# Design review: a minibinder against a Flavobacteriaceae four helix bundle protein

The surface covered by the binder is a helical face of a four helix bundle protein from Flavobacteriaceae. Isoleucine and leucine side chains lie there among small polar residues and charges of both signs.

Target sequence: MKNIKYDIEHRLIQFSIDIIKLCQKTNKNFASEHLIKQIIRPSTSSALNYGEAQSAESTRDFQHKMKICLKELRETSVNLKIQKVIQNISDTLALERLIKENNELIAIFVSSIRTSKSKNNKV

Starting sequence of the 80-residue binder: QRKKNPELYNRLLRILAIALKNYKGYPDSLIGALIEVLGETAPNPEEVIAELEALIKDEDVSEEYRKFLRRQIRKIRKKQ

Folding the sequences together gives this model.
Amino acid sequence: MKNIKYDIEHRLIQFSIDIIKLCQKTNKNFASEHLIKQIIRPSTSSALNYGEAQSAESTRDFQHKMKICLKELRETSVNLKIQKVIQNISDTLALERLIKENNELIAIFVSSIRTSKSKNNKV
Amino acid sequence: QRKKNPELYNRLLRILAIALKNYKGYPDSLIGALIEVLGETAPNPEEVIAELEALIKDEDVSEEYRKFLRRQIRKIRKKQ
């Protein structure tokens, strides 16, 4: 069993769930609805693309899907920071925890992509 | 939030399918939380129930996990 890979997939799925639950606690106005609609795709896509990366048939395909996950996590991070600045979310402790988890996930993907590139130096 | 986000529902259903394919690698609490959010967003909760019932019918699934899945189905139906 590859515990590290399933641990990351678990964290991404939980992160998506927590984002959705956090957004259910937003102020109901046009800005809130727009930001919620825009966070759904990247927050859930990171989990979906990581799940597909586990089934990748080549190193290049794996790296591509991992980079997509990283992009989606960065988009999610920007959205959360905007929601924080405009004070859109009432549960500020949960928001701060999710921003921290988002940053940790970004760091994991950056490291994983760098490690994959180092292994690709072999022919 | 029954029909607020059909896009969200469809994406969560895809995540559920991924998680159920490898359900032994996930805690029951994660699967339960995912099912709970799906039940809150579903335009028709029978789609979620169908995914769970398909896994219940899989001969490789333990009886203990079937009981967990049946409990989730009951929770969905109670919210109806």

All structures and effects on binding described here came from computation, not measurement. Each candidate was compared with the parent, the best design up to that point. Replacements always refer to the binder. The starting design could not be placed on the target with confidence.

## 1. L8M and I18F

L8M and I18F, both in binder helix 1, were together computed to be unfavorable. They put a more flexible chain at position 8 and an aromatic ring at 18. Neither parent nor candidate had a reliable pose, so contacts could not explain the difference.

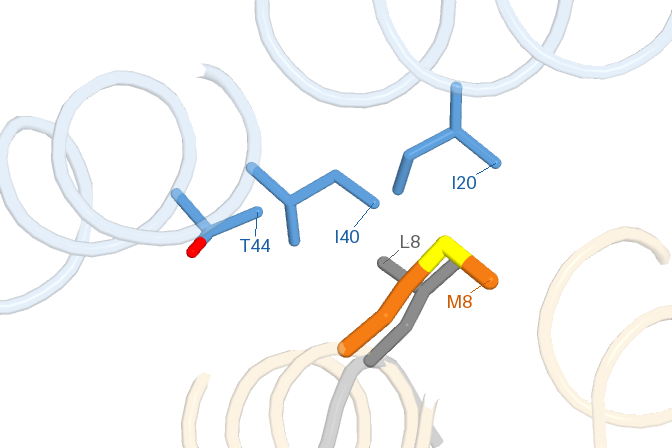
L8M near target I20, I40 and T44, with the old side chain in gray, the new one in orange and target residues in blue, as in the other close-ups. The close-ups each come from a single predicted structure, whose polar contacts are dashed; a bond that most other predictions lack is treated as absent in the text.

## 2. E7L and R14W

Combining E7L with R14W was predicted to weaken binding. Two charged residues of helix 1 became hydrophobic, but the binder still had no defined placement, leaving the cause unknown.

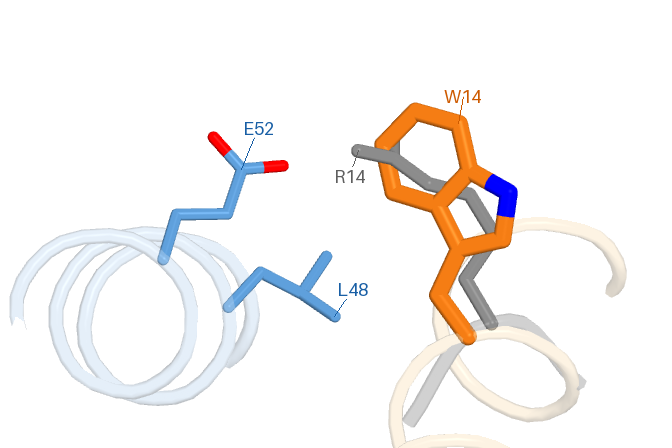
R14W beside target L48 and E52.

## 3. R11Q

R11Q alone was predicted to destabilize the complex. Glutamine shortened this helix 1 side chain and removed its charge. With the pose uncertain before and after, no particular contact could be blamed.

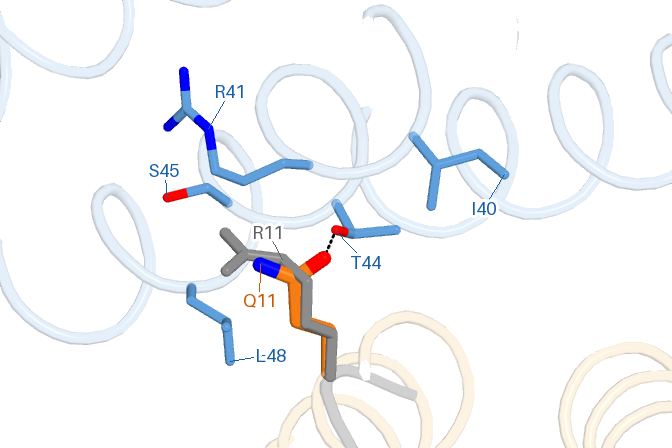
R11Q with target I40, R41, T44, S45 and L48.

## 4. Y26P

Y26P was predicted to strengthen binding, and this candidate became the parent. The binder now had a credible pose, with helices 1 and 2 against the target. The proline, in the loop between them, made no persistent target contact. Its ring restricts the backbone, so it may have helped by holding the helices in a suitable arrangement.

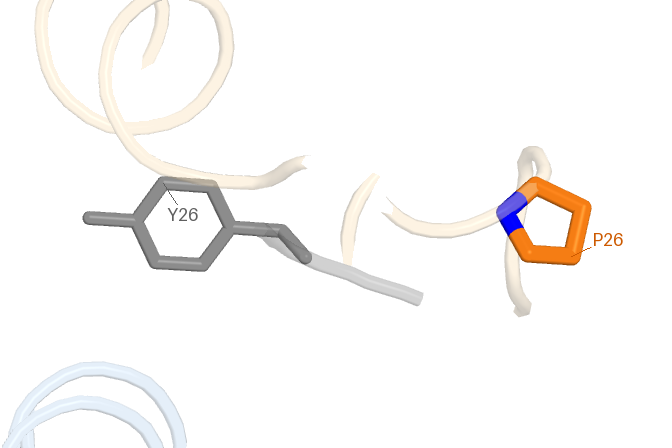
Y26P, with the old binder laid onto the new pose and no target residue close enough to draw.

## 5. R11Y and R14F

The candidate carrying R11Y and R14F was predicted to bind far more weakly. In the parent, binder R11 lay against target R41, T44 and L48 and hydrogen bonded to target S45, despite the nearby like charge of R41. Binder R14 rested on target L48 and formed a salt bridge with target E52.

With aromatic rings at both positions, the pose became unreliable. Arginine offers a long stem for packing and a tip for polar bonds, a combination the rings probably could not reproduce.

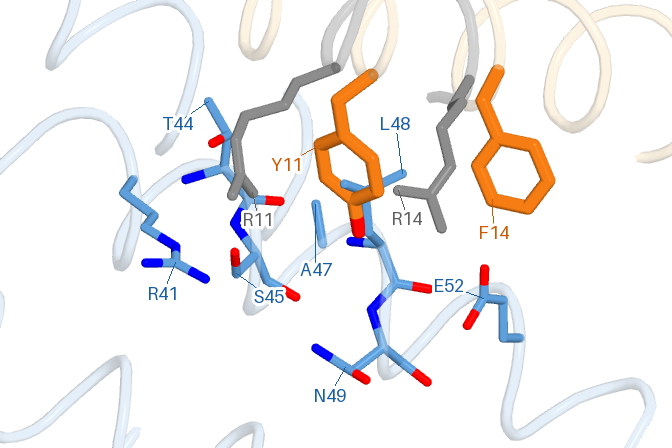
R11Y and R14F, laid onto the earlier design's pose, among target residues including R41, T44, S45, L48 and E52.

## 6. A33G and E36L

In helix 2, A33G with E36L was computed to be strongly unfavorable. Binder A33 had packed against target I17, while binder E36 only grazed target K21. The candidate had no dependable placement. Glycine removes the packing methyl group and tends to loosen helices, and leucine removes an acid near a lysine. Either could have contributed.

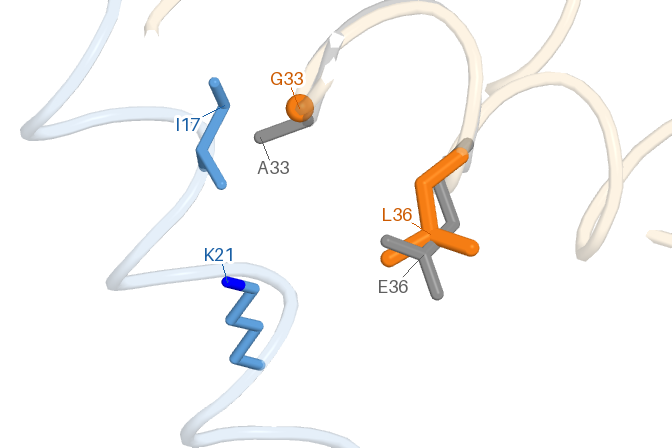
A33G and E36L facing target I17 and K21.

## 7. R11K and L30F

R11K paired with L30F was predicted to destabilize the complex severely. Binder L30, in helix 2, had nestled against target H10, I13 and Q14, where a rigid ring might fit poorly. Lysine kept the charge at position 11 but lacked arginine's broad hydrogen-bonding tip for target S45. The defined pose was lost, and the two effects could not be separated.

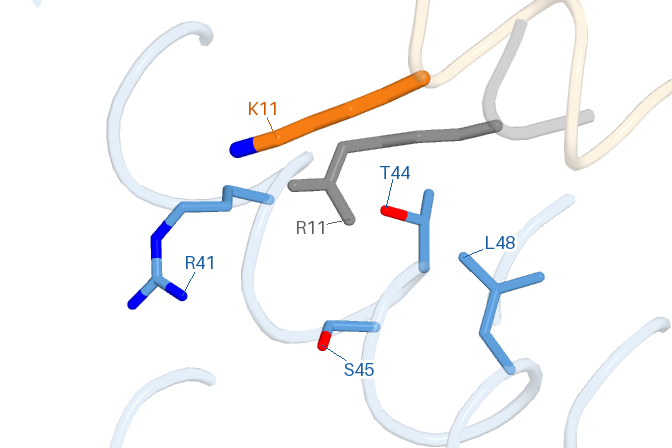
R11K near target R41, T44, S45 and L48.

## 8. N22S and E40Q

N22S in helix 1 and E40Q in helix 2 were jointly predicted to weaken binding, although the pose held. Serine kept the hydrogen bond from position 22 to target E9 but lost asparagine's packing against it. Glutamine at 40 still bonded to target Q24. Elsewhere, the hydrogen bond between binder D28 and target H10 disappeared. These small losses may account for the result.

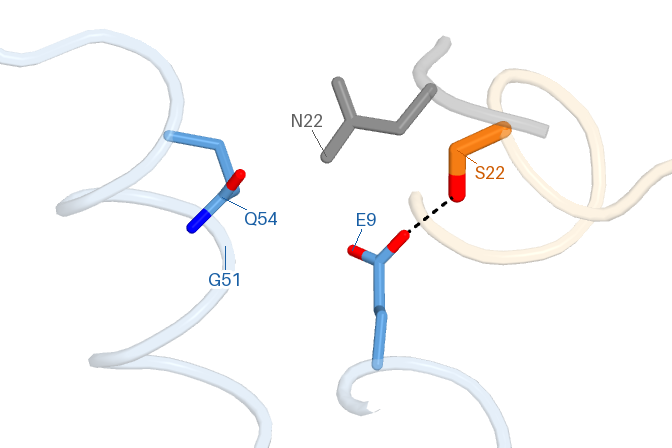
N22S with target E9, G51 and Q54.

## 9. R14W and I18Y

A large weakening of binding was predicted for R14W with I18Y, and the binder no longer docked convincingly. Tryptophan could not replace the salt bridge from binder R14 to target E52. Binder I18 had sat on target G51, where the lack of a side chain lets a partner approach closely, and tyrosine may have been too large for that fit.

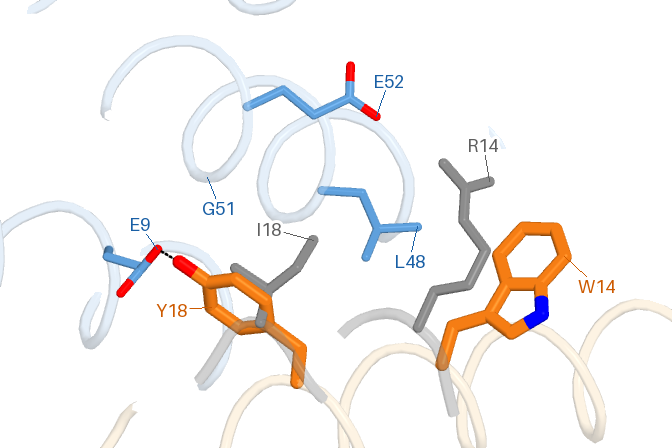
I18Y and R14W beside target E9, L48, G51 and E52.

## 10. N22E

By itself, N22E was computed to be highly unfavorable. The parent's asparagine had packed on target E9 and hydrogen bonded to it, whereas the glutamate candidate had no trustworthy pose. The likely reason was that a hydrogen bond donor had become a negative charge facing another. Serine, which can donate, had preserved that bond.

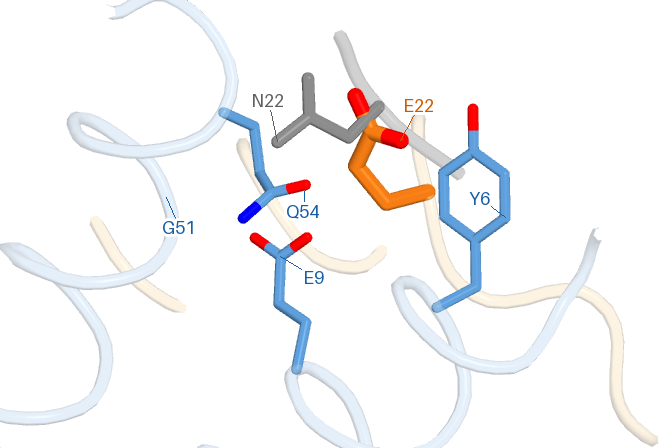
N22E near target Y6, E9, G51 and Q54.

## 11. R11K and E36R

With R11K and E36R, the binder was predicted to bind much more weakly and lost its defined placement. Lysine again stood in for the arginine that reached target T44, S45 and L48. The charge reversal at binder position 36 may also have repelled target K21, so lysine's share remained unclear.

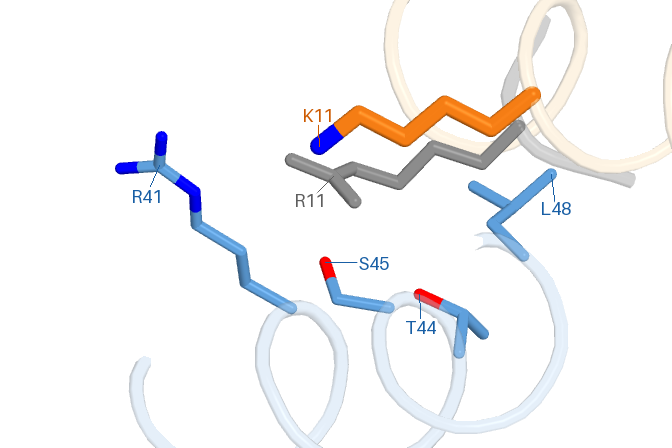
R11K, laid onto the earlier design's pose, with target R41, T44, S45 and L48.

## 12. R11N and I15Y

R11N plus I15Y was predicted to destabilize the complex greatly. Binder I15, in helix 1, had occupied a largely nonpolar patch formed by target I13, T44, A47 and L48. No reliable pose remained. Tyrosine may have crowded this patch, while asparagine was probably too short to cover the surface that binder R11 had spanned.

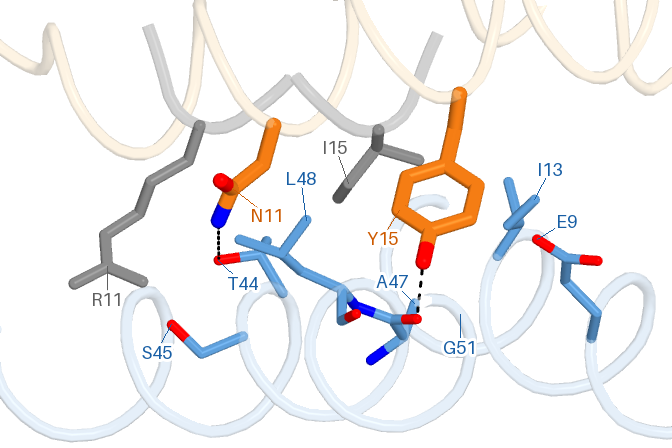
I15Y and R11N among target residues including I13, T44, S45, A47 and L48.

## 13. R11H and K21E

The helix 1 pair R11H and K21E was computed to be unfavorable, and its pose was uncertain. Binder K21 had only brushed target S55, so the more evident loss was arginine's packing and hydrogen bonding at position 11, which the shorter histidine was unlikely to match. An effect of the charge reversal could not be excluded.

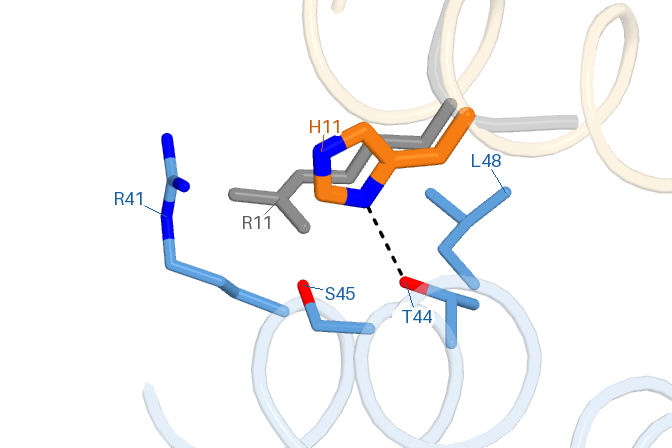
R11H beside target R41, T44, S45 and L48.

## 14. A19S

A19S was predicted to leave binding essentially unchanged, and the parent was kept. Both alanine and serine at this helix 1 position made only glancing contact with target E9 and I13. Binder I18 picked up packing against target E52, with no evident benefit.

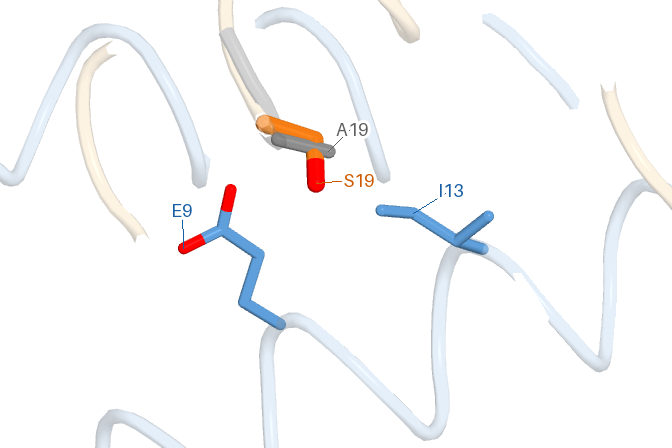
A19S with target E9 and I13.

## 15. R11Q and E40S

Together, R11Q and E40S were predicted to weaken binding sharply, leaving no credible placement. Glutamine had less reach than binder R11 across target R41, T44 and L48. Serine may likewise have fallen short of target Q24, which both glutamate and glutamine had reached from binder position 40.

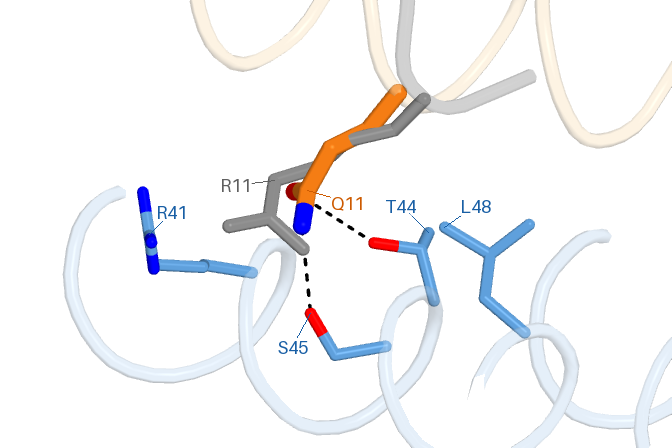
R11Q next to target R41, T44, S45 and L48.

## 16. I15M and V37L

The candidate with I15M and V37L was predicted to bind far more tightly and became the parent. Methionine kept position 15 against target I13, T44 and L48, trading target A47 for S16. In helix 2, valine had packed on target I20, and leucine reached target I17 as well.

Neighboring contacts shifted too. Binder I18 gained target L48, binder L30 gained target I17, and binder L34 gained target I13, while binder L12 left target I20. Longer aliphatic chains apparently let the helices settle better over the nonpolar surface, although neither replacement was tested alone.

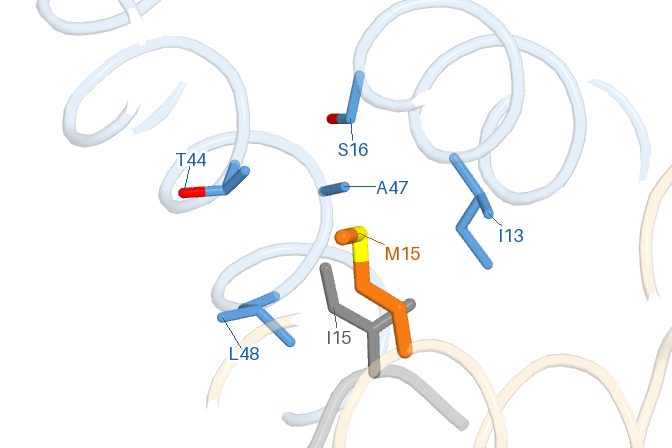
I15M among target I13, S16, T44, A47 and L48.

## 17. E7A and L37E

E7A with L37E was computed to be very unfavorable. Alanine gave up the salt bridge from binder E7 to target R41 and made no lasting contact. Glutamate at 37 lost target I17 and scarcely reached I20, probably because a charge suits those isoleucines poorly. Binder M15 also lost target I13, binder L30 lost target I17, and binder E40 no longer bonded to target Q24.

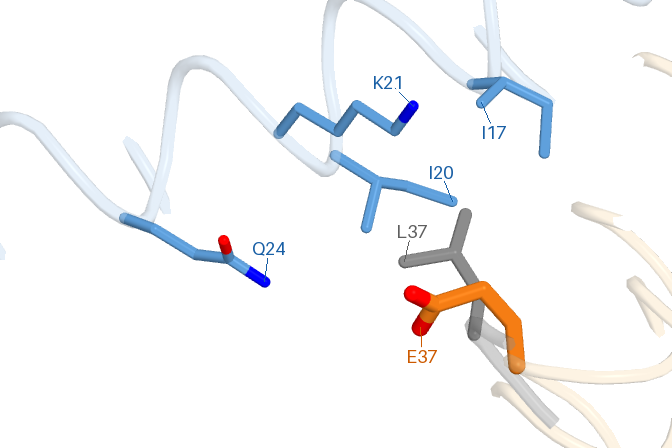
L37E facing target I17, I20, K21 and Q24.

## 18. R11T and R14I

For R11T with R14I, the prediction was a much less stable complex with no dependable pose. In this parent, binder R11 hydrogen bonded to both target T44 and S45, and binder R14 still paired with target E52. The short, branched replacements presumably could not reach these partners, and the repacked interface did not compensate.

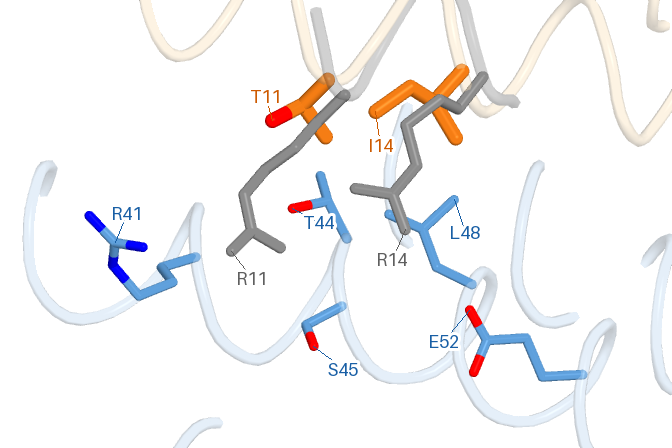
R11T and R14I with target R41, T44, S45, L48 and E52.

## 19. A33Q and A42S

A33Q with A42S was predicted to stabilize the complex, and both were carried forward. Glutamine retained alanine's packing on target I17 and added hydrogen bonds to target Q14 and K21, although binder L30 lost its contact with I17. Binder position 42, in a loop, had no sustained target contact as either alanine or serine. The contacts pointed to glutamine as the likelier cause, but it was not isolated.

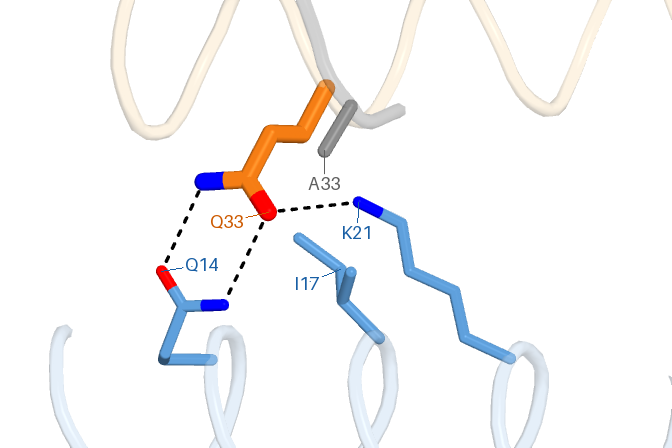
A33Q with target Q14, I17 and K21.

## The resulting design

Candidate 19 was the best overall, carrying Y26P, I15M, V37L, A33Q and A42S. It was predicted to bind far more tightly than the starting design, through a confidently modelled interface.

Final sequence: QRKKNPELYNRLLRMLAIALKNYKGPPDSLIGQLIELLGETSPNPEEVIAELEALIKDEDVSEEYRKFLRRQIRKIRKKQ

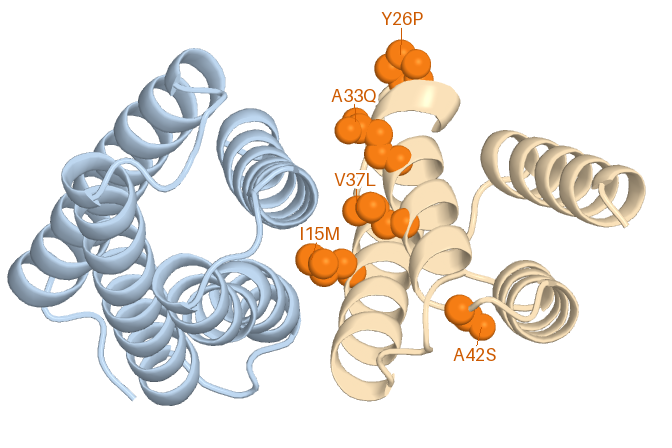
The whole final complex, with the target in pale blue, the binder in pale orange and side chains that differ from the start as orange spheres.

## What this target wants

The predictions favored aliphatic side chains over the target's nonpolar center. From binder helix 1, L8 covered target I20, M15 covered S16, T44 and L48, and I18 lay on E9, L48 and G51. From helix 2, L30, L34 and L37 together covered target I13, I17 and I20. Proline was favored at binder position 26, apparently for loop shape.

Around that center, the predictions favored polar side chains that also pack. Binder R11 bonded to target T44, S45 and the backbone of R41, and binder R14 lay across target L48 to reach E52. Binder N22 bonded to target E9, and binder Q33 spanned target I17 to bond with Q14 and K21. Binder E40 bonded to target Q24, and binder Y23 rested on target H10.

The clearest thing to avoid was an acid at binder position 22, facing target E9. Every candidate that replaced binder R11 or R14 was also predicted to bind more weakly, even with lysine at 11. So were those with aromatic rings at 15, 18 or 30, glycine at 33, or an acid at 37. Most of these warnings came from paired replacements, so they are less certain for any single position.